Q: What surface does the binder cover on this target, a DUF1844 domain-containing protein from Actinomycetes?

A: It covers a mostly helical face and an adjoining loop, where hydrophobic side chains mix with acidic ones and histidines. All structures and outcomes here come from computation, and none has been checked by experiment.

Q: The target sequence is MAQEPHSTSATRDLMRLSAVEILGAHATDLMTAAAVKLGLFENTEEEQDLAEARILIEALAGLINAAAPQLGHHHAAPLRDGLSTLQKAFREAQEIPDPPGEGPGEGQSRRR

The starting minibinder, our first parent, is SISEAIEKLLKSPSGLIFLIVYLPHLFRKGKGKGKEAIEKAKEYILAFLEIQPPDKYESLLFYFSIMAAQNPNFKELAEFAEEEIKKR

Computed backbone of the complex, before any changes:
Amino acid sequence: MAQEPHSTSATRDLMRLSAVEILGAHATDLMTAAAVKLGLFENTEEEQDLAEARILIEALAGLINAAAPQLGHHHAAPLRDGLSTLQKAFREAQEIPDPPGEGPGEGQSRRR
Amino acid sequence: SISEAIEKLLKSPSGLIFLIVYLPHLFRKGKGKGKEAIEKAKEYILAFLEIQPPDKYESLLFYFSIMAAQNPNFKELAEFAEEEIKKR
């Protein structure tokens, strides 16, 4: 029998994730939570809480910046696209927009 | 409506990550029958594969495999996506 069949290379046998995979998993969880706090999904419109969304988006930006070099460009790009989408949605939800560069997660990128 | 909004998001540059982010929410809504949520999720995966370029497929499988380690519903979706990609 092959030593490493498809079951070993399948996700089922990789129950212990590498650090990079753990960071990627948490990034997607933060994105989902932020999207919920922005009210972006059906039946979450009344759950909008911009203070909570700001906290989550700020943390997500930091996590992506830490994880991206290890994930590589092709796996980091979807996370950056998602962050940008959340930042845009946050701005559109604000009654009084933040000054340019002062939105959630924007300060971390600019300080590099 | 809702289906139209999701289709537009799947067509956008953020389509991959929207799919990854939306599907866990779909399972959390407590629709009562995980099978219905899984079948709807497969519909969105098929739409993604039709709309998005193939260079996005590796990242789809990467994120599905990571999420499958934490959410059993993603194991079935990852297997479905892998099989559908092989047909293309």

What happens with the binder swaps F62→N/Q70→E?

A: The modelled interface deteriorates sharply, leaving no reliable pose. In the parent, F62 in the fourth helix rests against target L71 and H75, while Q70 only skims target A25 and D29. Losing an aromatic ring and placing an acid near an aspartate could both contribute.

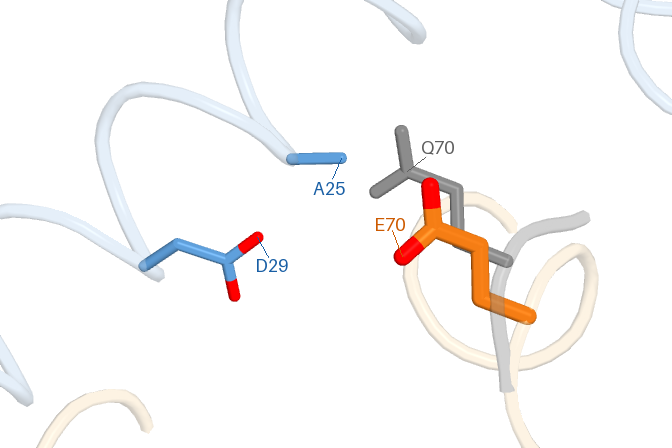
Q70→E near target A25 and D29, with the old side chain gray, the new one orange and target residues blue. Each close-up shows one of several predicted models, with close polar atoms joined by dashes; the description keeps to bonds found in a majority of the models.

Q: And I66→D?

A: Predicted affinity is far lower, again without a dependable pose. Binder I66 lies against target E21 and A25. Aspartate probably gives up that nonpolar contact while repelling the glutamate.

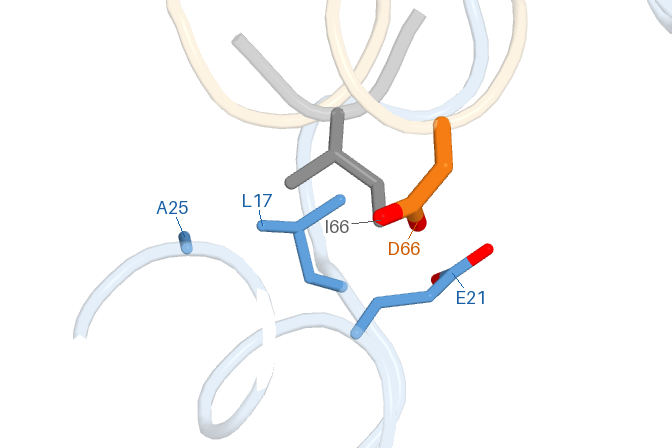
I66→D, overlaid on the parent's pose, near target L17, E21 and A25.

Q: What about A5→K/S14→G?

A: This is a large predicted gain, and the design becomes the parent. Binder A5, in the first helix, has no lasting contact. Lysine reaches the target loop, hydrogen bonding to the G39 and F41 backbone, lying along L40 and F41, and forming a salt bridge with E45. In a binder loop, glycine gives up serine's hydrogen bonds to target D81 and T85. The lysine looks the likelier cause, but the pose shifts and neither swap is tried alone.

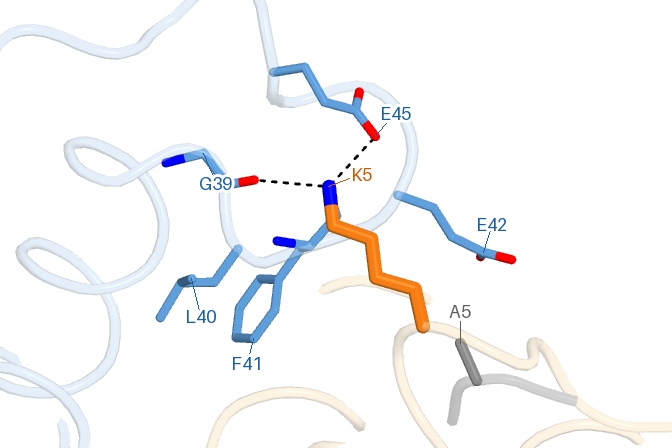
A5→K beside target G39, L40, F41, E42 and E45.

Q: How does A69→L fare?

A: It is predicted to diminish binding. Alanine just grazes target L17, whereas leucine presses against L17 and E21. Binder I66 meanwhile loses target G24, so the extra bulk may unsettle the fourth helix.

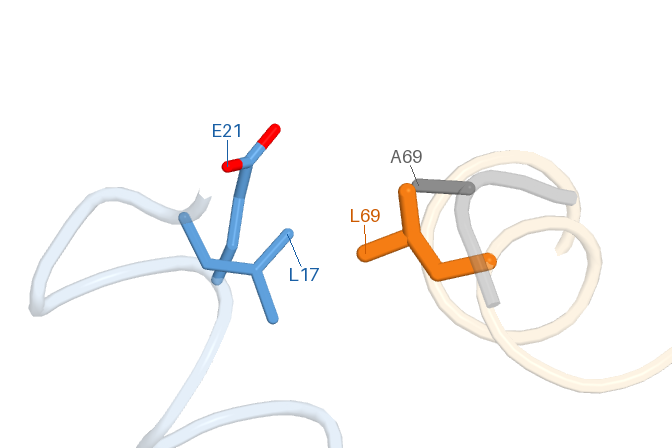
A69→L beside target L17 and E21.

Q: And L9→E/M67→L?

A: The predicted loss is large. Binder L9 nestles against target L40 and F41, and glutamate holds neither, plausibly because a charge suits that greasy patch poorly. Position 67 only brushes target T28 before and after, which points toward L9 without proving it.

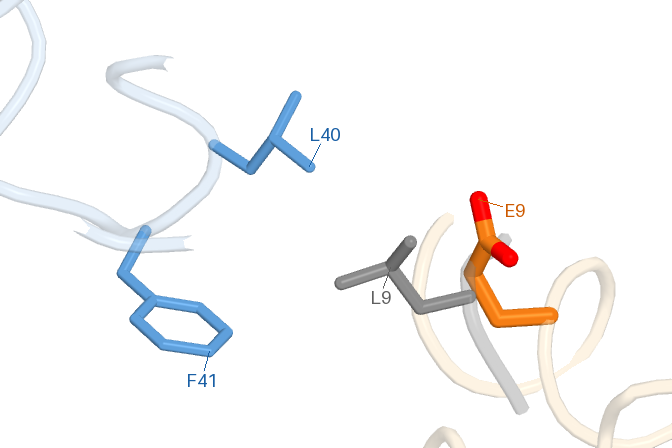
L9→E near target L40 and F41.

Q: What does F62→W/Y63→F do?

A: The modelled interface deteriorates badly. Tryptophan keeps target H75 but loses L71. Binder Y63 touches target T28, P78 and L79 and hydrogen bonds to the H75 backbone; phenylalanine, lacking the hydroxyl, retains only L79. Being aromatic is apparently not enough at one or both positions.

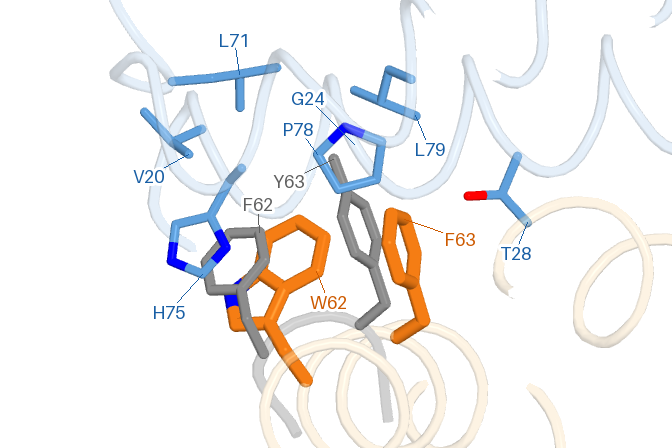
F62→W/Y63→F among target T28, L71, H75, P78 and L79.

Q: And S59→E?

A: Predicted affinity is essentially unchanged, so the parent stays. Binder S59 hydrogen bonds to target H75 and the H74 backbone. Glutamate keeps the H75 bond and leans on H74, H75 and P78, while binder F62 loses target L71. These changes may cancel.

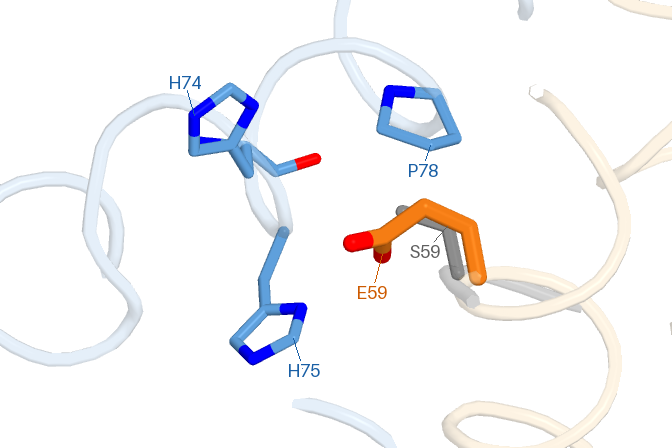
S59→E beside target H74, H75 and P78.

Q: What about P13→Q/F62→R?

A: Together they are predicted to diminish binding greatly. Glutamine keeps proline's contact with target D81 and adds a hydrogen bond. Arginine touches target H74 and H75 but leaves L71, and binder S59 loses its bonds to those histidines. Each design replacing F62 fares badly, suggesting that its ring fits well, though each also carries another swap.

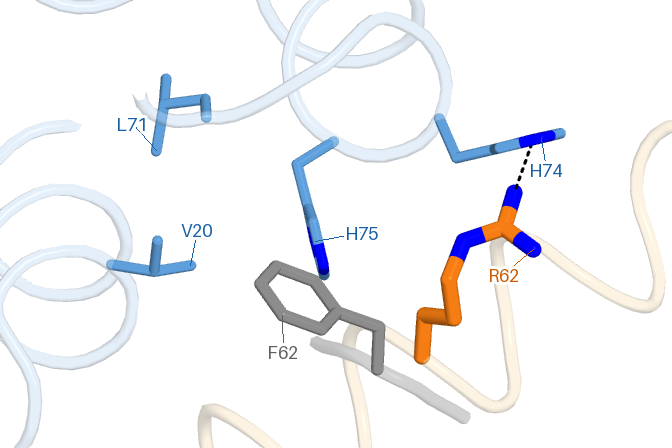
F62→R near target L71, H74 and H75.

Q: And L16→Y/V21→H?

A: Predicted affinity falls steeply. Both positions are in the second helix. Leucine sits against target P78, which tyrosine hardly reaches. Valine contacts target T28, M31 and T32, while histidine keeps only T28. Compact aliphatic side chains seem to fit better than these rings, though the two effects cannot be separated.

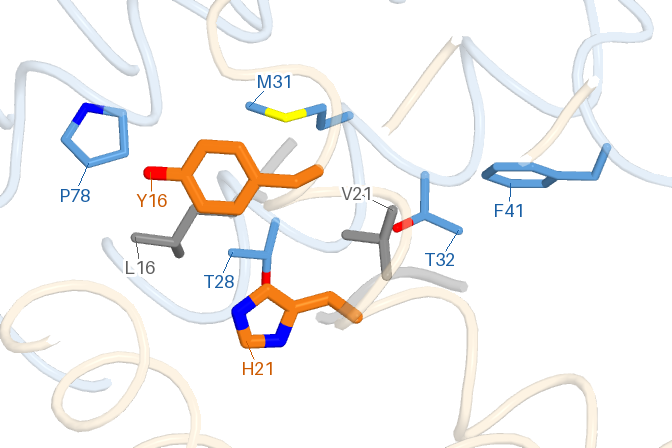
L16→Y/V21→H near target T28, M31, T32 and P78.

Q: How does F18→M compare?

A: The modelled interface improves, and this swap is carried forward. Binder F18 meets target G82, T85 and L86; methionine keeps these and also reaches M31. Its flexible hydrophobic chain may follow the surface between the target helices better than a rigid ring.

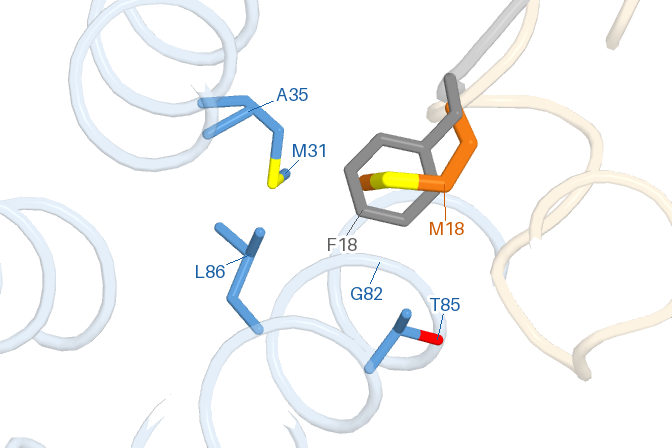
F18→M among target M31, G82, T85 and L86.

Q: And I17→F/H25→R?

A: Predicted binding holds about level, and the parent is kept. Phenylalanine adds target T28 to isoleucine's contacts with M31, P78 and L79, but binder M18 loses target M31, G82 and L86. Arginine stays on target F41 without histidine's hydrogen bond to the E42 backbone. The exchange appears even.

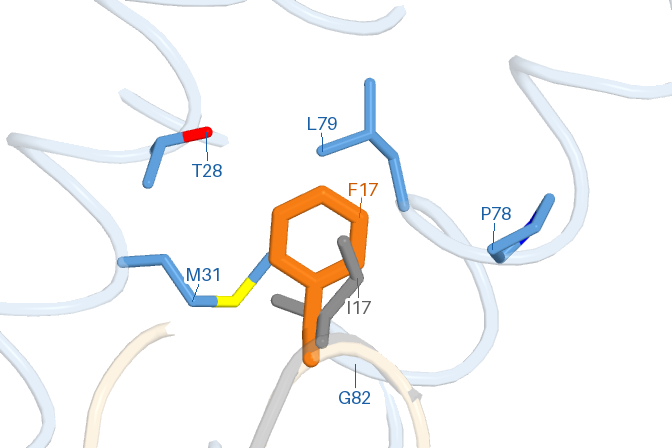
I17→F among target T28, M31, P78 and L79.

Q: What happens with Y63→R?

A: There is a large predicted loss, and the pose shifts. Tyrosine's contacts with target T28, P78 and L79 disappear along with its bond to the H75 backbone, and arginine merely grazes G24. A flexible, charged chain seems a poor substitute in this largely nonpolar site.

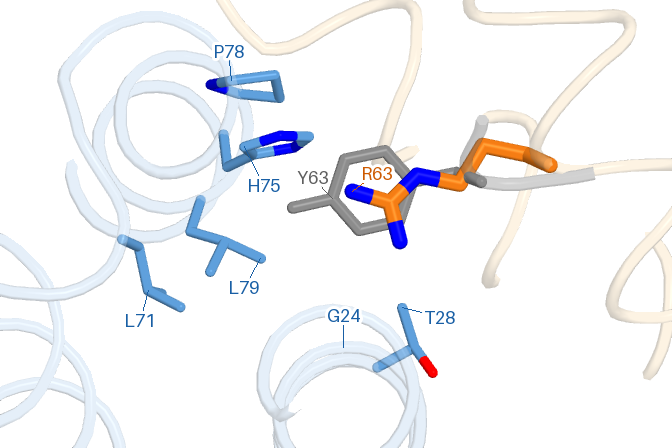
Y63→R near target G24, T28, H75, P78 and L79.

Q: And Y63→N?

A: Predicted affinity is much lower here too. The binder shifts, and asparagine finds no stable contact. It can donate a hydrogen bond but is probably too short to take the ring's place. Tyrosine seems to supply both the bulk and the well-placed hydroxyl.

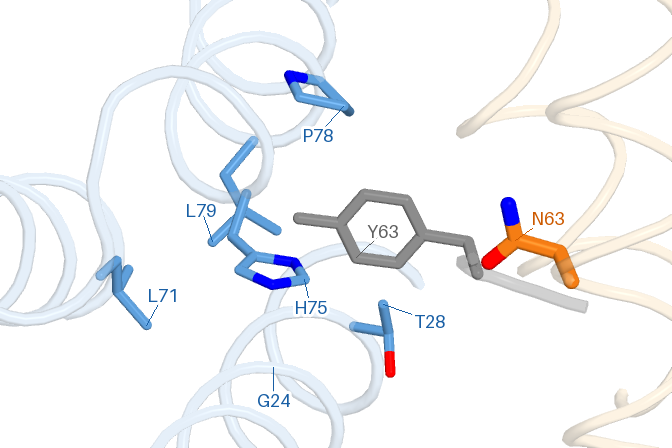
Y63→N near target T28, H75, P78 and L79.

Q: What about A69→G?

A: The modelled interface is about as good as before, and the parent stands. A faint contact with target L17 gives way to an equally faint one with target R12. Alanine's methyl group seems to contribute little, although the larger leucine is unfavorable.

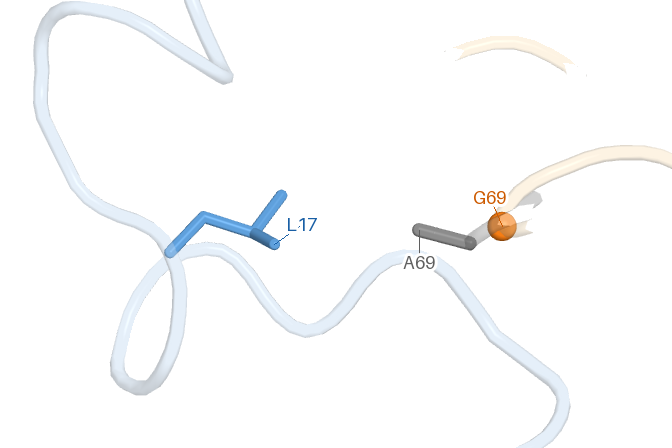
A69→G near target L17.

Q: And P13→D/E58→Q?

A: Predicted affinity hardly moves, so neither is kept. Aspartate touches target D81 as proline does, and the contacts do not explain why the like charges are tolerated. In the fourth helix, glutamine loosens glutamate's contact with target H74 at no evident cost.

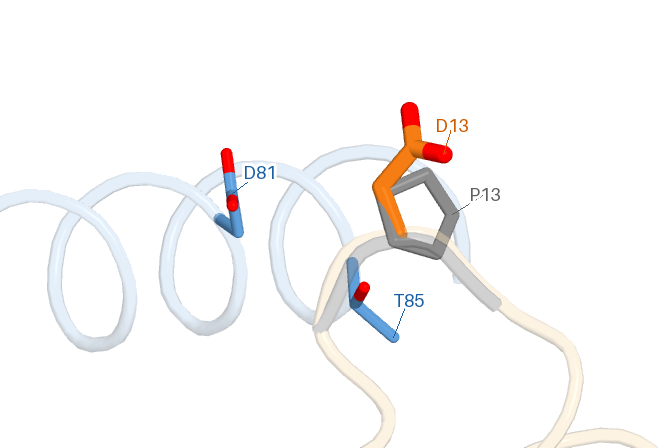
P13→D near target D81 and T85.

Q: How does I20→V/P24→N do?

A: The pair is predicted to boost binding strongly, giving a new parent. Position 20 only skims target T28 either way. Binder P24 has no persistent contact, but asparagine lies against target T32 and hydrogen bonds to it and to D29. Its amide suits those polar partners, and removing proline may also steady the second helix, though valine's share remains unknown.

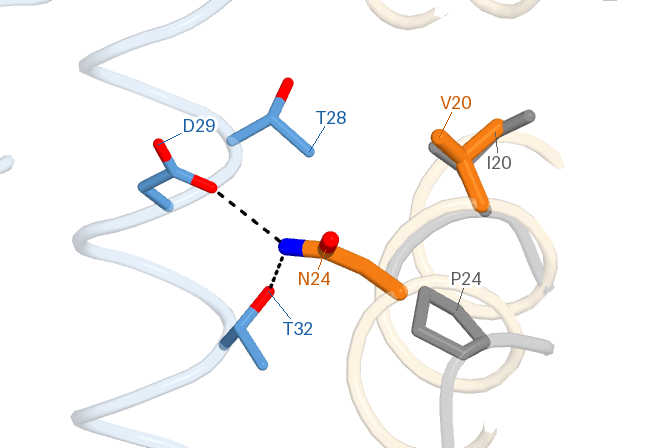
I20→V/P24→N beside target T28, D29 and T32.

Q: And Y22→W?

A: The modelled interface deteriorates. Binder Y22 rests on target F41 and E42 and hydrogen bonds to E42. Tryptophan keeps only F41, and binder I6 loses its own contact there. The missing hydroxyl and the wider ring are both plausible causes.

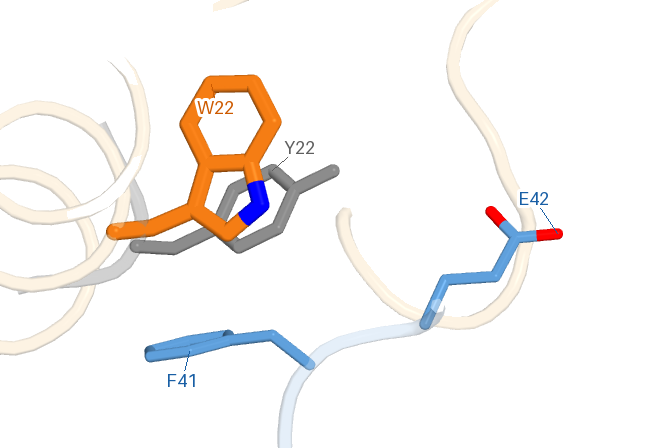
Y22→W beside target F41 and E42.

Q: What about G14→N/Y44→L?

A: Predicted affinity is lower. Glycine scarcely meets the target, whereas asparagine hydrogen bonds to target T85 and the D81 backbone, as the original serine does. Position 44, in the third helix, has no regular target contact either way. Elsewhere, binder K5 loses its salt bridge, and binder L9 and M18 lose target F41. The new bonds may come at the expense of the grip on the target loop, or leucine may disturb the binder's fold.

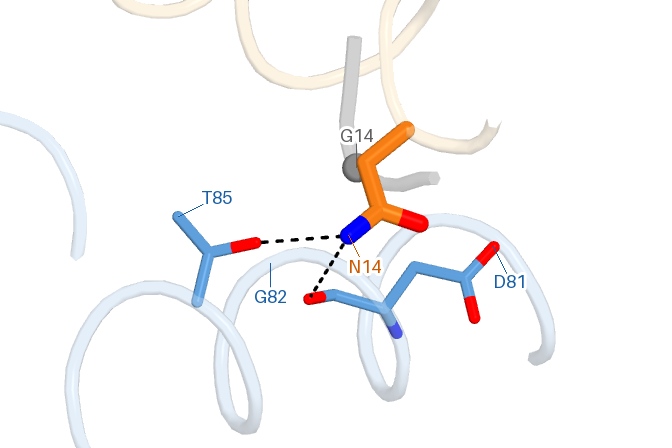
G14→N beside target D81, G82 and T85.

Q: Which design is best overall?

A: The one carrying A5→K/S14→G/F18→M/I20→V/P24→N, a large predicted gain over the start, with a confidently modelled interface. Its sequence is SISEKIEKLLKSPGGLIMLVVYLNHLFRKGKGKGKEAIEKAKEYILAFLEIQPPDKYESLLFYFSIMAAQNPNFKELAEFAEEEIKKR

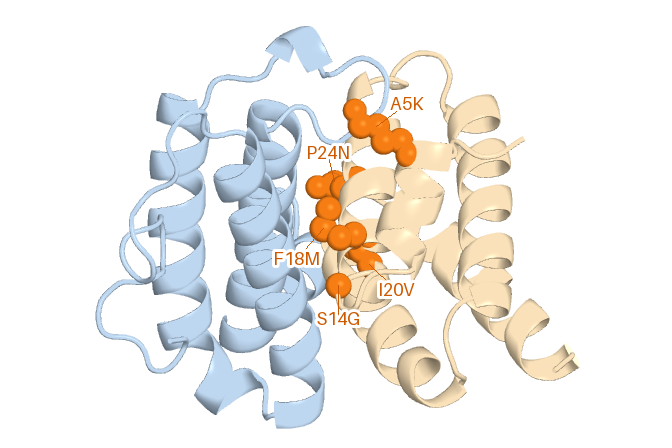
The final complex, with the target pale blue, the binder pale orange and side chains that differ from the start as orange spheres.

Q: What does this target want from a binder?

A: The predictions favor hydrophobic cover for target F41, supplied by binder I6, L9, M18, V21 and Y22. Binder L16, I17 and V21 extend that cover across target P78, L79 and M31. In the fourth helix, they favor phenylalanine at 62 against target L71 and H75, tyrosine at 63 for its ring and hydroxyl, and a nonpolar residue at 66.

Polar side chains look useful where they meet a matching partner: binder K5 with target E45 and the loop backbone, Y22 with target E42, and N24 with target D29 and T32. The evidence for K5 and N24 comes from paired swaps. Binder positions 13, 17, 25, 58 and 59 tolerate some change.

The predictions argue against aspartate at 66, replacing tyrosine at 22 or 63, and extra bulk at 69. Paired swaps also caution against an acid at 9, rings at 16 and 21, and replacing F62. A new contact seems worthwhile only when it outweighs what is lost elsewhere.